# A minibinder at the surface of a HigB family toxin

The target was a type II toxin-antitoxin system HigB family toxin from Bacteroidota.

Target sequence: MKVHLIKESTIDRFTLDHARSKSSFDEWLKKLKTAIWHSPADIRGSYPAADLLGNGSDRVIFDIGGNNYHMVCKYFFGPNRVHLSICWIGTHAEYTHLCRRGLQYPIYIY

Starting binder sequence: MKLKLTKEQLEELEEIKAVMKDPENAEIYISAFTEPDVPFSDSELLKEVKKRLNEDEFKELFINN

Folding the sequences together gives this model.
Amino acid sequence: MKVHLIKESTIDRFTLDHARSKSSFDEWLKKLKTAIWHSPADIRGSYPAADLLGNGSDRVIFDIGGNNYHMVCKYFFGPNRVHLSICWIGTHAEYTHLCRRGLQYPIYIY
Amino acid sequence: MKLKLTKEQLEELEEIKAVMKDPENAEIYISAFTEPDVPFSDSELLKEVKKRLNEDEFKELFINN
């Protein structure tokens, strides 16, 4: 199934504040547009470093620009499309801090 | 109703309604709908809906229906 990214503008706002990240997010987006996923495991087929959080969270962490940025997403596998929402984006340092608090599971920004 | 939908668009409508039963996803869809610069580049249904409906009509179609 093709992937529908619900609100791409969240990436645009982050890259405006973090100009060095733009090319890495552009590469991520290009790959997403050609991705075909039938299950959460297929996410790692497209993005081998992706971390599926499990625990019924339906969340995945993408590494953007190597280890420089991390993006927490939530997925929904519908009959025709995978619907993907962005829960949080930040630098590696911010992500480390997020995970020490256990917030990678509940955090959701719009 | 202002909208005449194809069979494929009606199927996508029902799928997106199911996604929006999660309140977090509903909030992100409403936010994306109301932002003037957000294209729905991956959905011909949502592109058409954004052209033709206001926010209240959008909520009525996807949430309150």

Nothing was measured in a laboratory: every structure and every outcome came from a computed prediction of the interface.

## The binder loop beside target Ser9

The first design changed binder valine 38 to glutamate, and in predicted binding it was a large improvement over the starting sequence. In its loop, the valine had only grazed target Ser9. The glutamate lay against target Lys7 and Ser9, hydrogen bonding to the Ser9 side chain and the backbone of Glu8 and Ser9. Backbone amides and hydroxyls are good partners for a carboxylate, which probably outweighed the nearby negative charge of target Glu8. This design became the baseline.

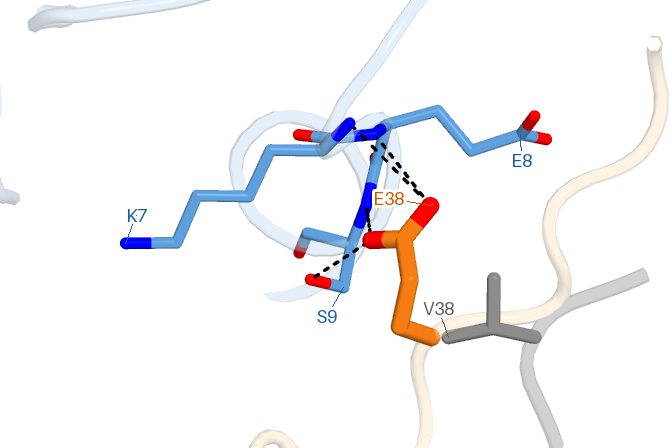
Binder valine 38 (gray) changed to glutamate (orange), with target Lys7, Glu8 and Ser9 in blue. Dashes in these pictures mark polar contacts in a single prediction; the text counts only contacts that most of the models share.

The next change was neighboring aspartate 37 to leucine, and predicted binding worsened greatly. The aspartate had merely brushed target Ser9, and the leucine found no lasting partner. However, binder Glu38 lost its contact with target Lys7 and its bond to the Glu8 backbone, suggesting that Asp37 helped position the loop. The aspartate stayed.

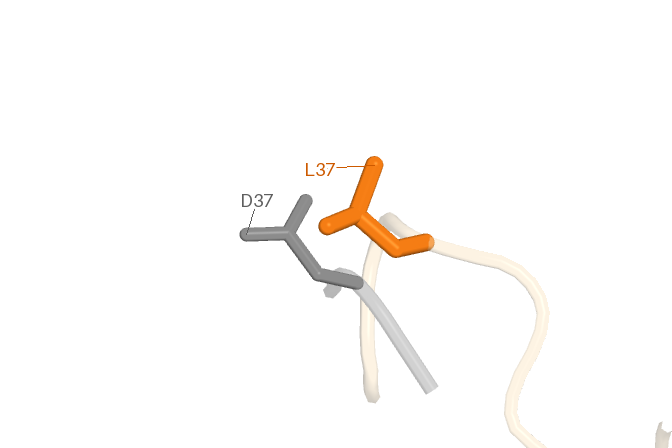
Binder aspartate 37 changed to leucine, with no target residue close enough to draw.

## The binder helices and the link between them

Changing glutamate 15 to leucine, in the binder's first helix, drew a brief verdict from the prediction: much worse. The glutamate had rested along the target loop from Gly78 to Arg81, hydrogen bonding to its backbone and to Asn80 and His83, and forming a salt bridge with Arg81. With leucine, the binder could not be placed reliably. A hydrocarbon side chain can make none of those polar bonds, which probably anchored the helix.

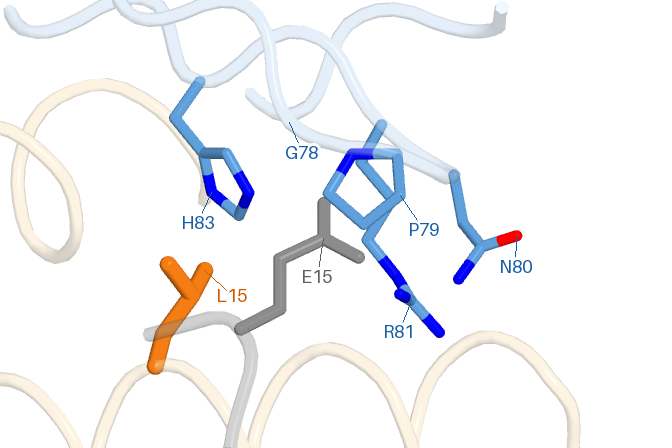
Binder glutamate 15 changed to leucine, overlaid on the earlier pose beside target Gly78, Pro79, Asn80, Arg81 and His83.

For modelled binding, alanine 32 to glycine in the second helix was a long step backward from the baseline. The alanine had sat against target Lys7, which glycine scarcely reached. Removing the methyl group may have cost both a snug contact and some helix stability, since glycine makes a backbone more flexible.

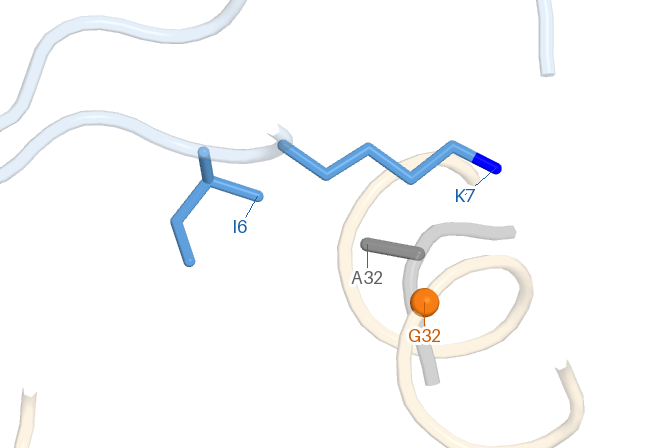
Binder alanine 32 changed to glycine, near target Ile6 and Lys7.

When aspartate 22, in the link between these helices, was changed to tryptophan, expected binding fell sharply. The aspartate had formed a salt bridge with target Lys74, whereas the variant had no dependable docking arrangement. Either the lost charge or the added bulk could have been responsible.

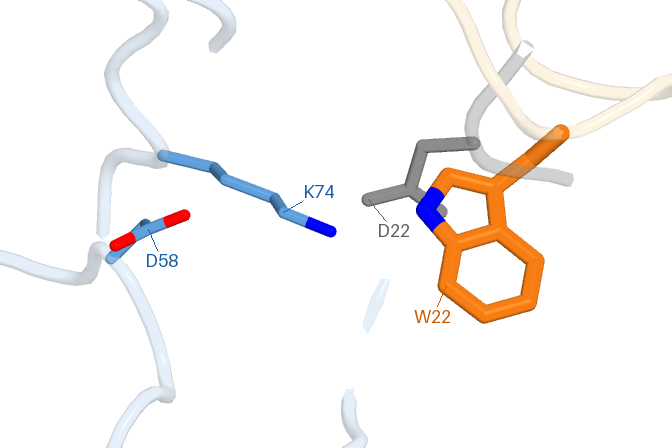
Binder aspartate 22 changed to tryptophan, with target Asp58 and Lys74.

## Along target Lys7, Ser9 and Arg13

Binder glutamate 38 to isoleucine was, in short, predicted to be far worse. Isoleucine kept no persistent contact with the target, giving up the hydrogen bonds to Glu8 and Ser9. Like the original valine, it was branched and nonpolar at a site that appeared to reward a hydrogen bond acceptor. The baseline kept Glu38, still its only change.

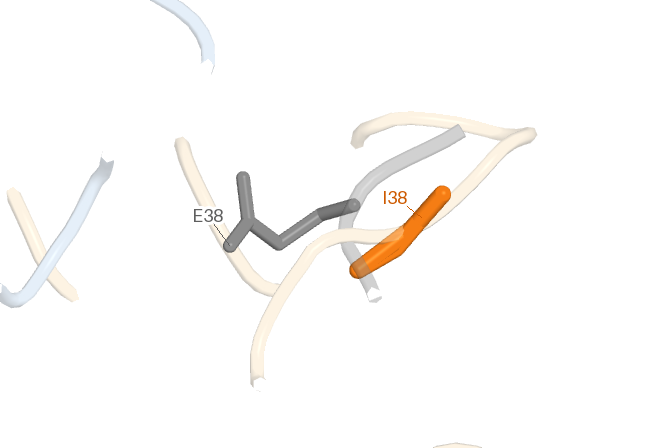
Binder glutamate 38 changed to isoleucine, with the old binder laid onto the new pose and no target residue near enough to draw.

In terms of predicted binding, glutamate 35 to aspartate was an improvement over the baseline. This loop glutamate had formed a salt bridge with target Arg13. Aspartate kept it, adding a salt bridge to target Lys7 and a hydrogen bond to Ser9, while binder Asp37 also paired with target Arg13. The shorter side chain seemingly held the same charge in a better place. Asp35 joined Glu38 in the baseline.

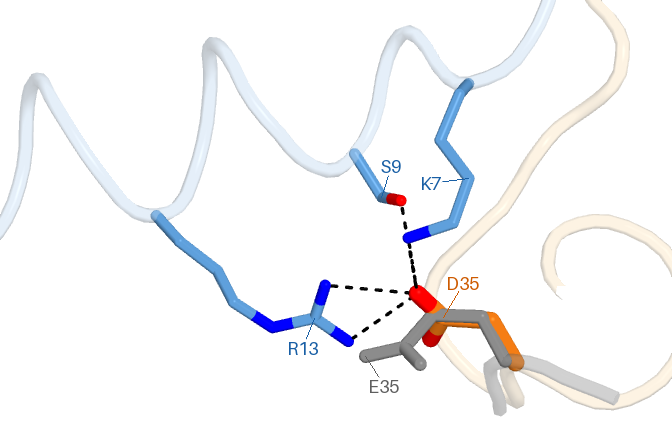
Binder glutamate 35 changed to aspartate, among target Lys7, Ser9 and Arg13.

Aspartate 37 to leucine was then tried on this new baseline, and computed binding worsened. Leucine still touched target Arg13 but could not replace the aspartate's salt bridge to it. Because the same change had also hurt before that bridge existed, Asp37 plausibly served the loop's shape as well as its charge.

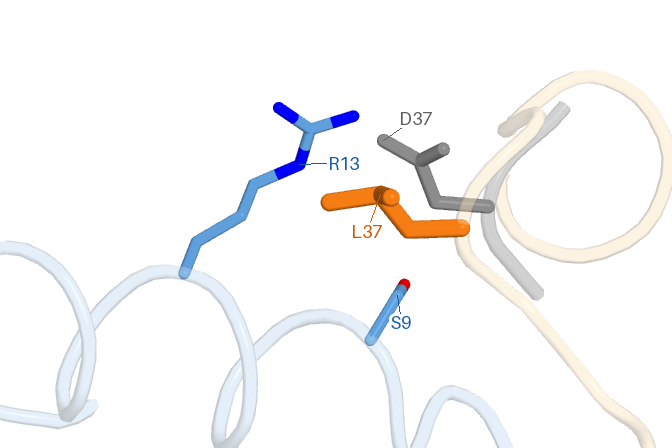
Binder aspartate 37 changed to leucine, beside target Ser9 and Arg13.

## The target's C-terminal tyrosines

For glutamate 27 to alanine, in the binder's second helix, the prediction was simply much worse. The glutamate had leaned on target Tyr108; the alanine met Tyr110 instead, as did binder Ser31. Farther away, binder Asp42 lost its backbone hydrogen bond to target His4. The new contacts apparently did not make up for a long side chain lying against the target Tyr108 ring.

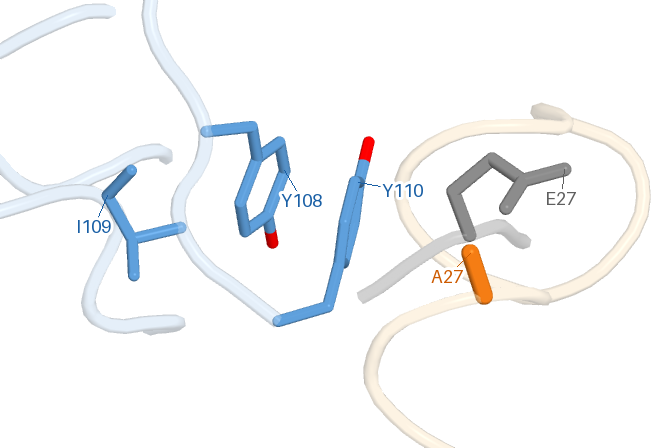
Binder glutamate 27 changed to alanine, with target Tyr108, Ile109 and Tyr110.

## The binder's acidic loop and third helix

Changing glutamate 38 to serine set predicted binding far back from the baseline. The glutamate had hydrogen bonded to target Glu8 and Ser9, while serine only skimmed Lys7 and Ser9. Polarity alone thus seemed insufficient. Taken with valine and isoleucine, serine suggested that this position needed the reach of glutamate, its carboxylate, or both.

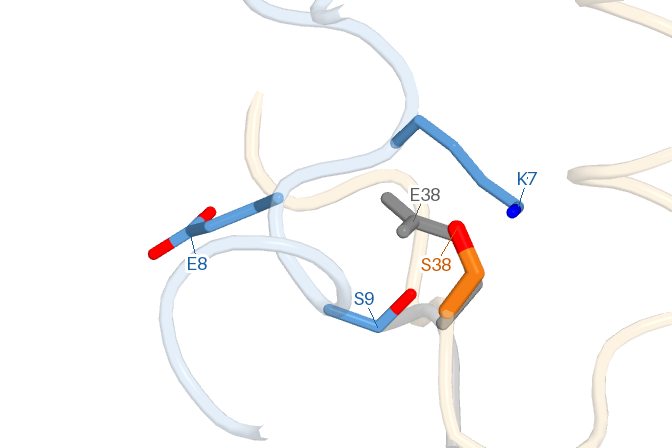
Binder glutamate 38 changed to serine, near target Lys7, Glu8 and Ser9.

The following design changed glutamate 44 to serine in the third helix, and predicted binding improved. Neither residue made a stable contact with the target. Binder Glu11, in the first helix, came to rest against target Asn80, but the contacts offered no direct explanation for the gain. Ser44 was carried forward with Asp35 and Glu38.

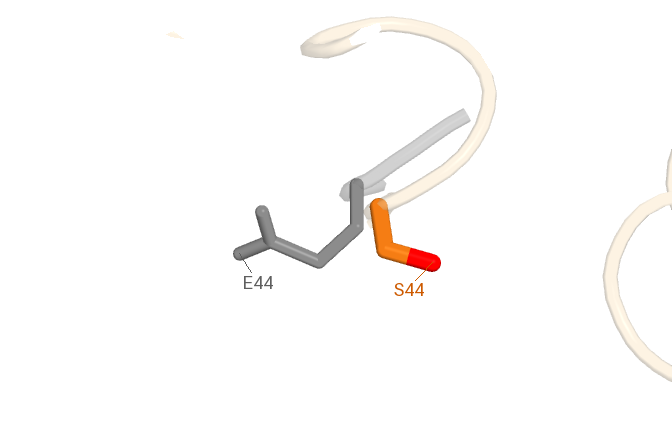
Binder glutamate 44 changed to serine, with no target residue within drawing distance.

Binder aspartate 35 to glutamine could be summed up as far worse in the prediction. The salt bridge to target Arg13 and hydrogen bond to Ser9 gave way to glancing contacts with those residues and Lys7. Glutamine is both longer and neutral; since glutamate had also trailed aspartate, a short acid appeared to fit best.

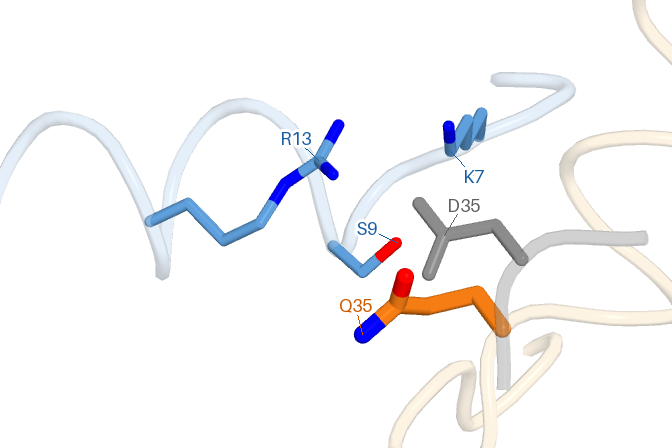
Binder aspartate 35 changed to glutamine, with target Lys7, Ser9 and Arg13.

In expected binding, serine 41 to tyrosine in the same loop was a large loss against the baseline. The serine had hydrogen bonded to target Glu8, whereas tyrosine merely lay against it. A small hydroxyl donor probably suited that acidic residue better than a bulky ring. Binder Glu11 also lost its bonds to target Asn80 and Arg81, so the cost may not have been wholly local.

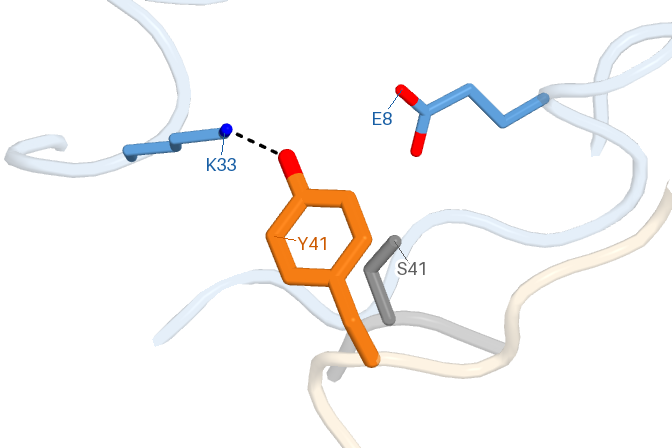
Binder serine 41 changed to tyrosine, near target Glu8 and Lys33.

## The target strands around His83

With tyrosine 29 changed to arginine in the binder's second helix, modelled binding dropped steeply. Both side chains contacted target Ile6, but the hydrogen bond moved from target His83 to Ser85, and binder Glu11 again let go of target Asn80 and Arg81. A rigid aromatic ring likely covered this partly nonpolar strand surface better than a flexible, positively charged chain.

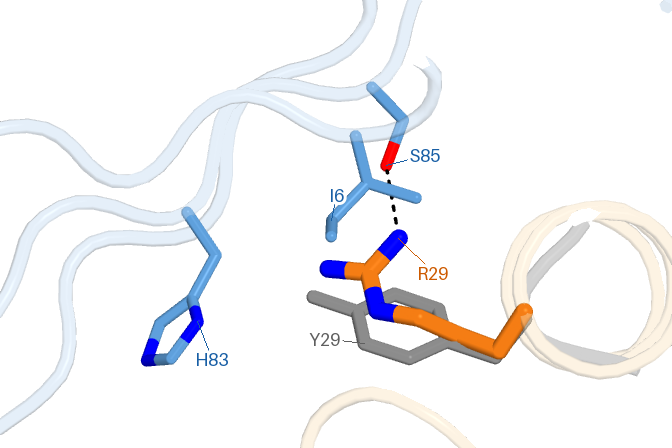
Binder tyrosine 29 changed to arginine, with target Ile6, His83 and Ser85.

The computed verdict on glutamate 12 to tyrosine, in the first helix, was much worse. Glutamate had touched only target Arg81, while tyrosine also reached His83 and hydrogen bonded to His4. Yet neighboring binder Glu11 lost its hydrogen bond to target Asn80 and its salt bridge to Arg81. The broader footprint perhaps failed to repay those losses and the removal of an acid beside an arginine.

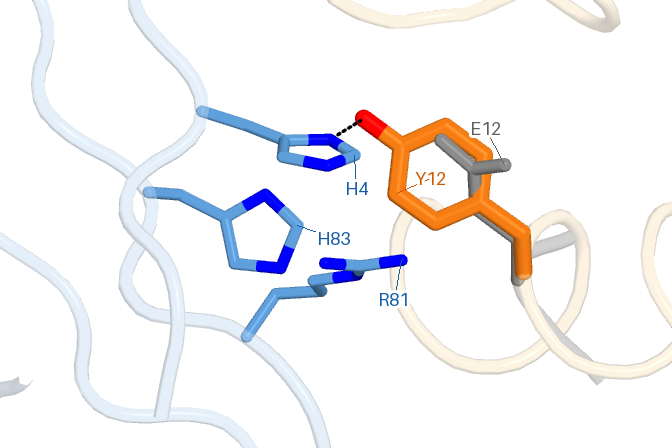
Binder glutamate 12 changed to tyrosine, among target His4, Arg81 and His83.

## The target lysines and Phe76

For predicted binding, serine 31 to aspartate in the second helix was neither a clear gain nor a clear loss. A hydrogen bond to target Lys7 became a salt bridge, and the aspartate also touched target Ile109. The cost of stripping water from a charged group may have offset the added attraction. The baseline retained serine.

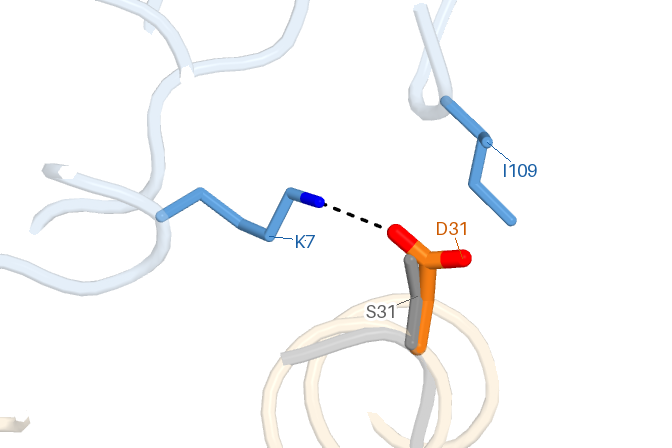
Binder serine 31 changed to aspartate, beside target Lys7 and Ile109.

On the same helix, glutamate 24 was changed to lysine, and expected binding weakened greatly. Contact with target Tyr108 survived, but the salt bridges to Arg59 and Lys74 disappeared, and binder Glu27 lost its hold on target Tyr108. Reversing the charge in front of this basic patch was the likeliest cause.

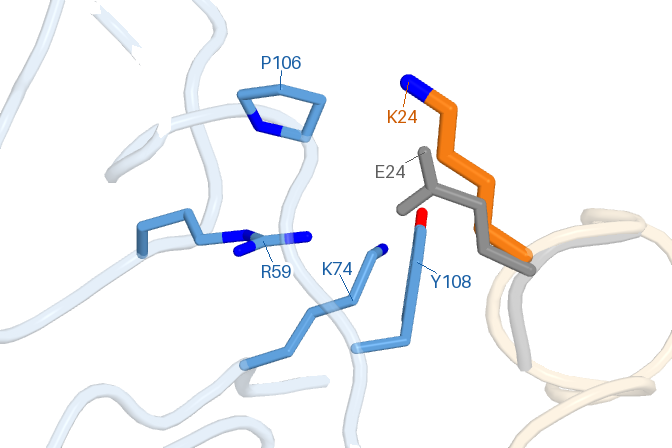
Binder glutamate 24 changed to lysine, with target Arg59, Lys74, Pro106 and Tyr108.

In a word, the prediction for alanine 18 to isoleucine, in the first helix, was worse. Alanine had been at the edge of contact with target Phe76, and isoleucine added only a faint touch on Pro79, while binder Glu11 no longer nestled against target Asn80. The extra bulk bought no close packing, though these small shifts did not clearly explain the decline.

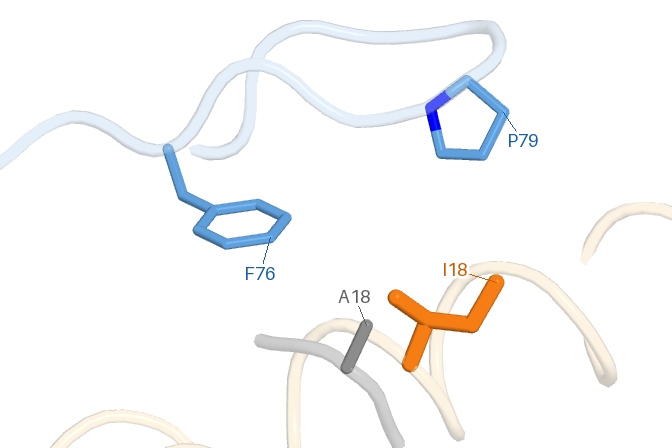
Binder alanine 18 changed to isoleucine, near target Phe76 and Pro79.

## The whole interface

The best design combined valine 38 to glutamate, glutamate 35 to aspartate and glutamate 44 to serine. It was predicted to bind far better than the starting binder, and its interface was modelled with confidence.

Its sequence was: MKLKLTKEQLEELEEIKAVMKDPENAEIYISAFTDPDEPFSDSSLLKEVKKRLNEDEFKELFINN

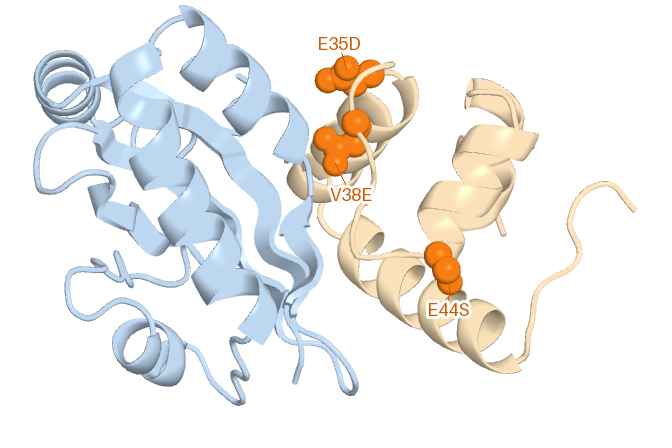
The final complex, with the target in pale blue, the binder in pale orange and the side chains that differ from the start as orange spheres.

The predictions favored acidic side chains matched in length to their sites. Binder Glu15 engaged target Arg81 and His83, Asp22 paired with target Lys74, and Glu24 bridged target Arg59 and Lys74. In the binder loop, position 35 did best with a short aspartate facing target Ser9 and Arg13, and position 38 with a glutamate reaching the target backbone from Lys7 to Ser9. Between them, aspartate was preferred to leucine at 37.

Around these anchors, the favored binder had tyrosine at 29 against target Ile6 and His83, glutamate at 27 against target Tyr108, alanine at 32 against target Lys7, and serine at 41 beside target Glu8. Position 31 accepted serine or aspartate, and serine helped at 44 for no evident reason. Binder Val19 and Ile28 supplied nonpolar contacts but were never varied.

The changes the predictions disfavored were nonpolar, neutral or basic replacements for the anchoring acids, glycine at 32, arginine at 29, and the bulkier residues tried at 12, 18 and 41. On this target, preserving well-placed polar bonds appeared to matter more than covering additional surface.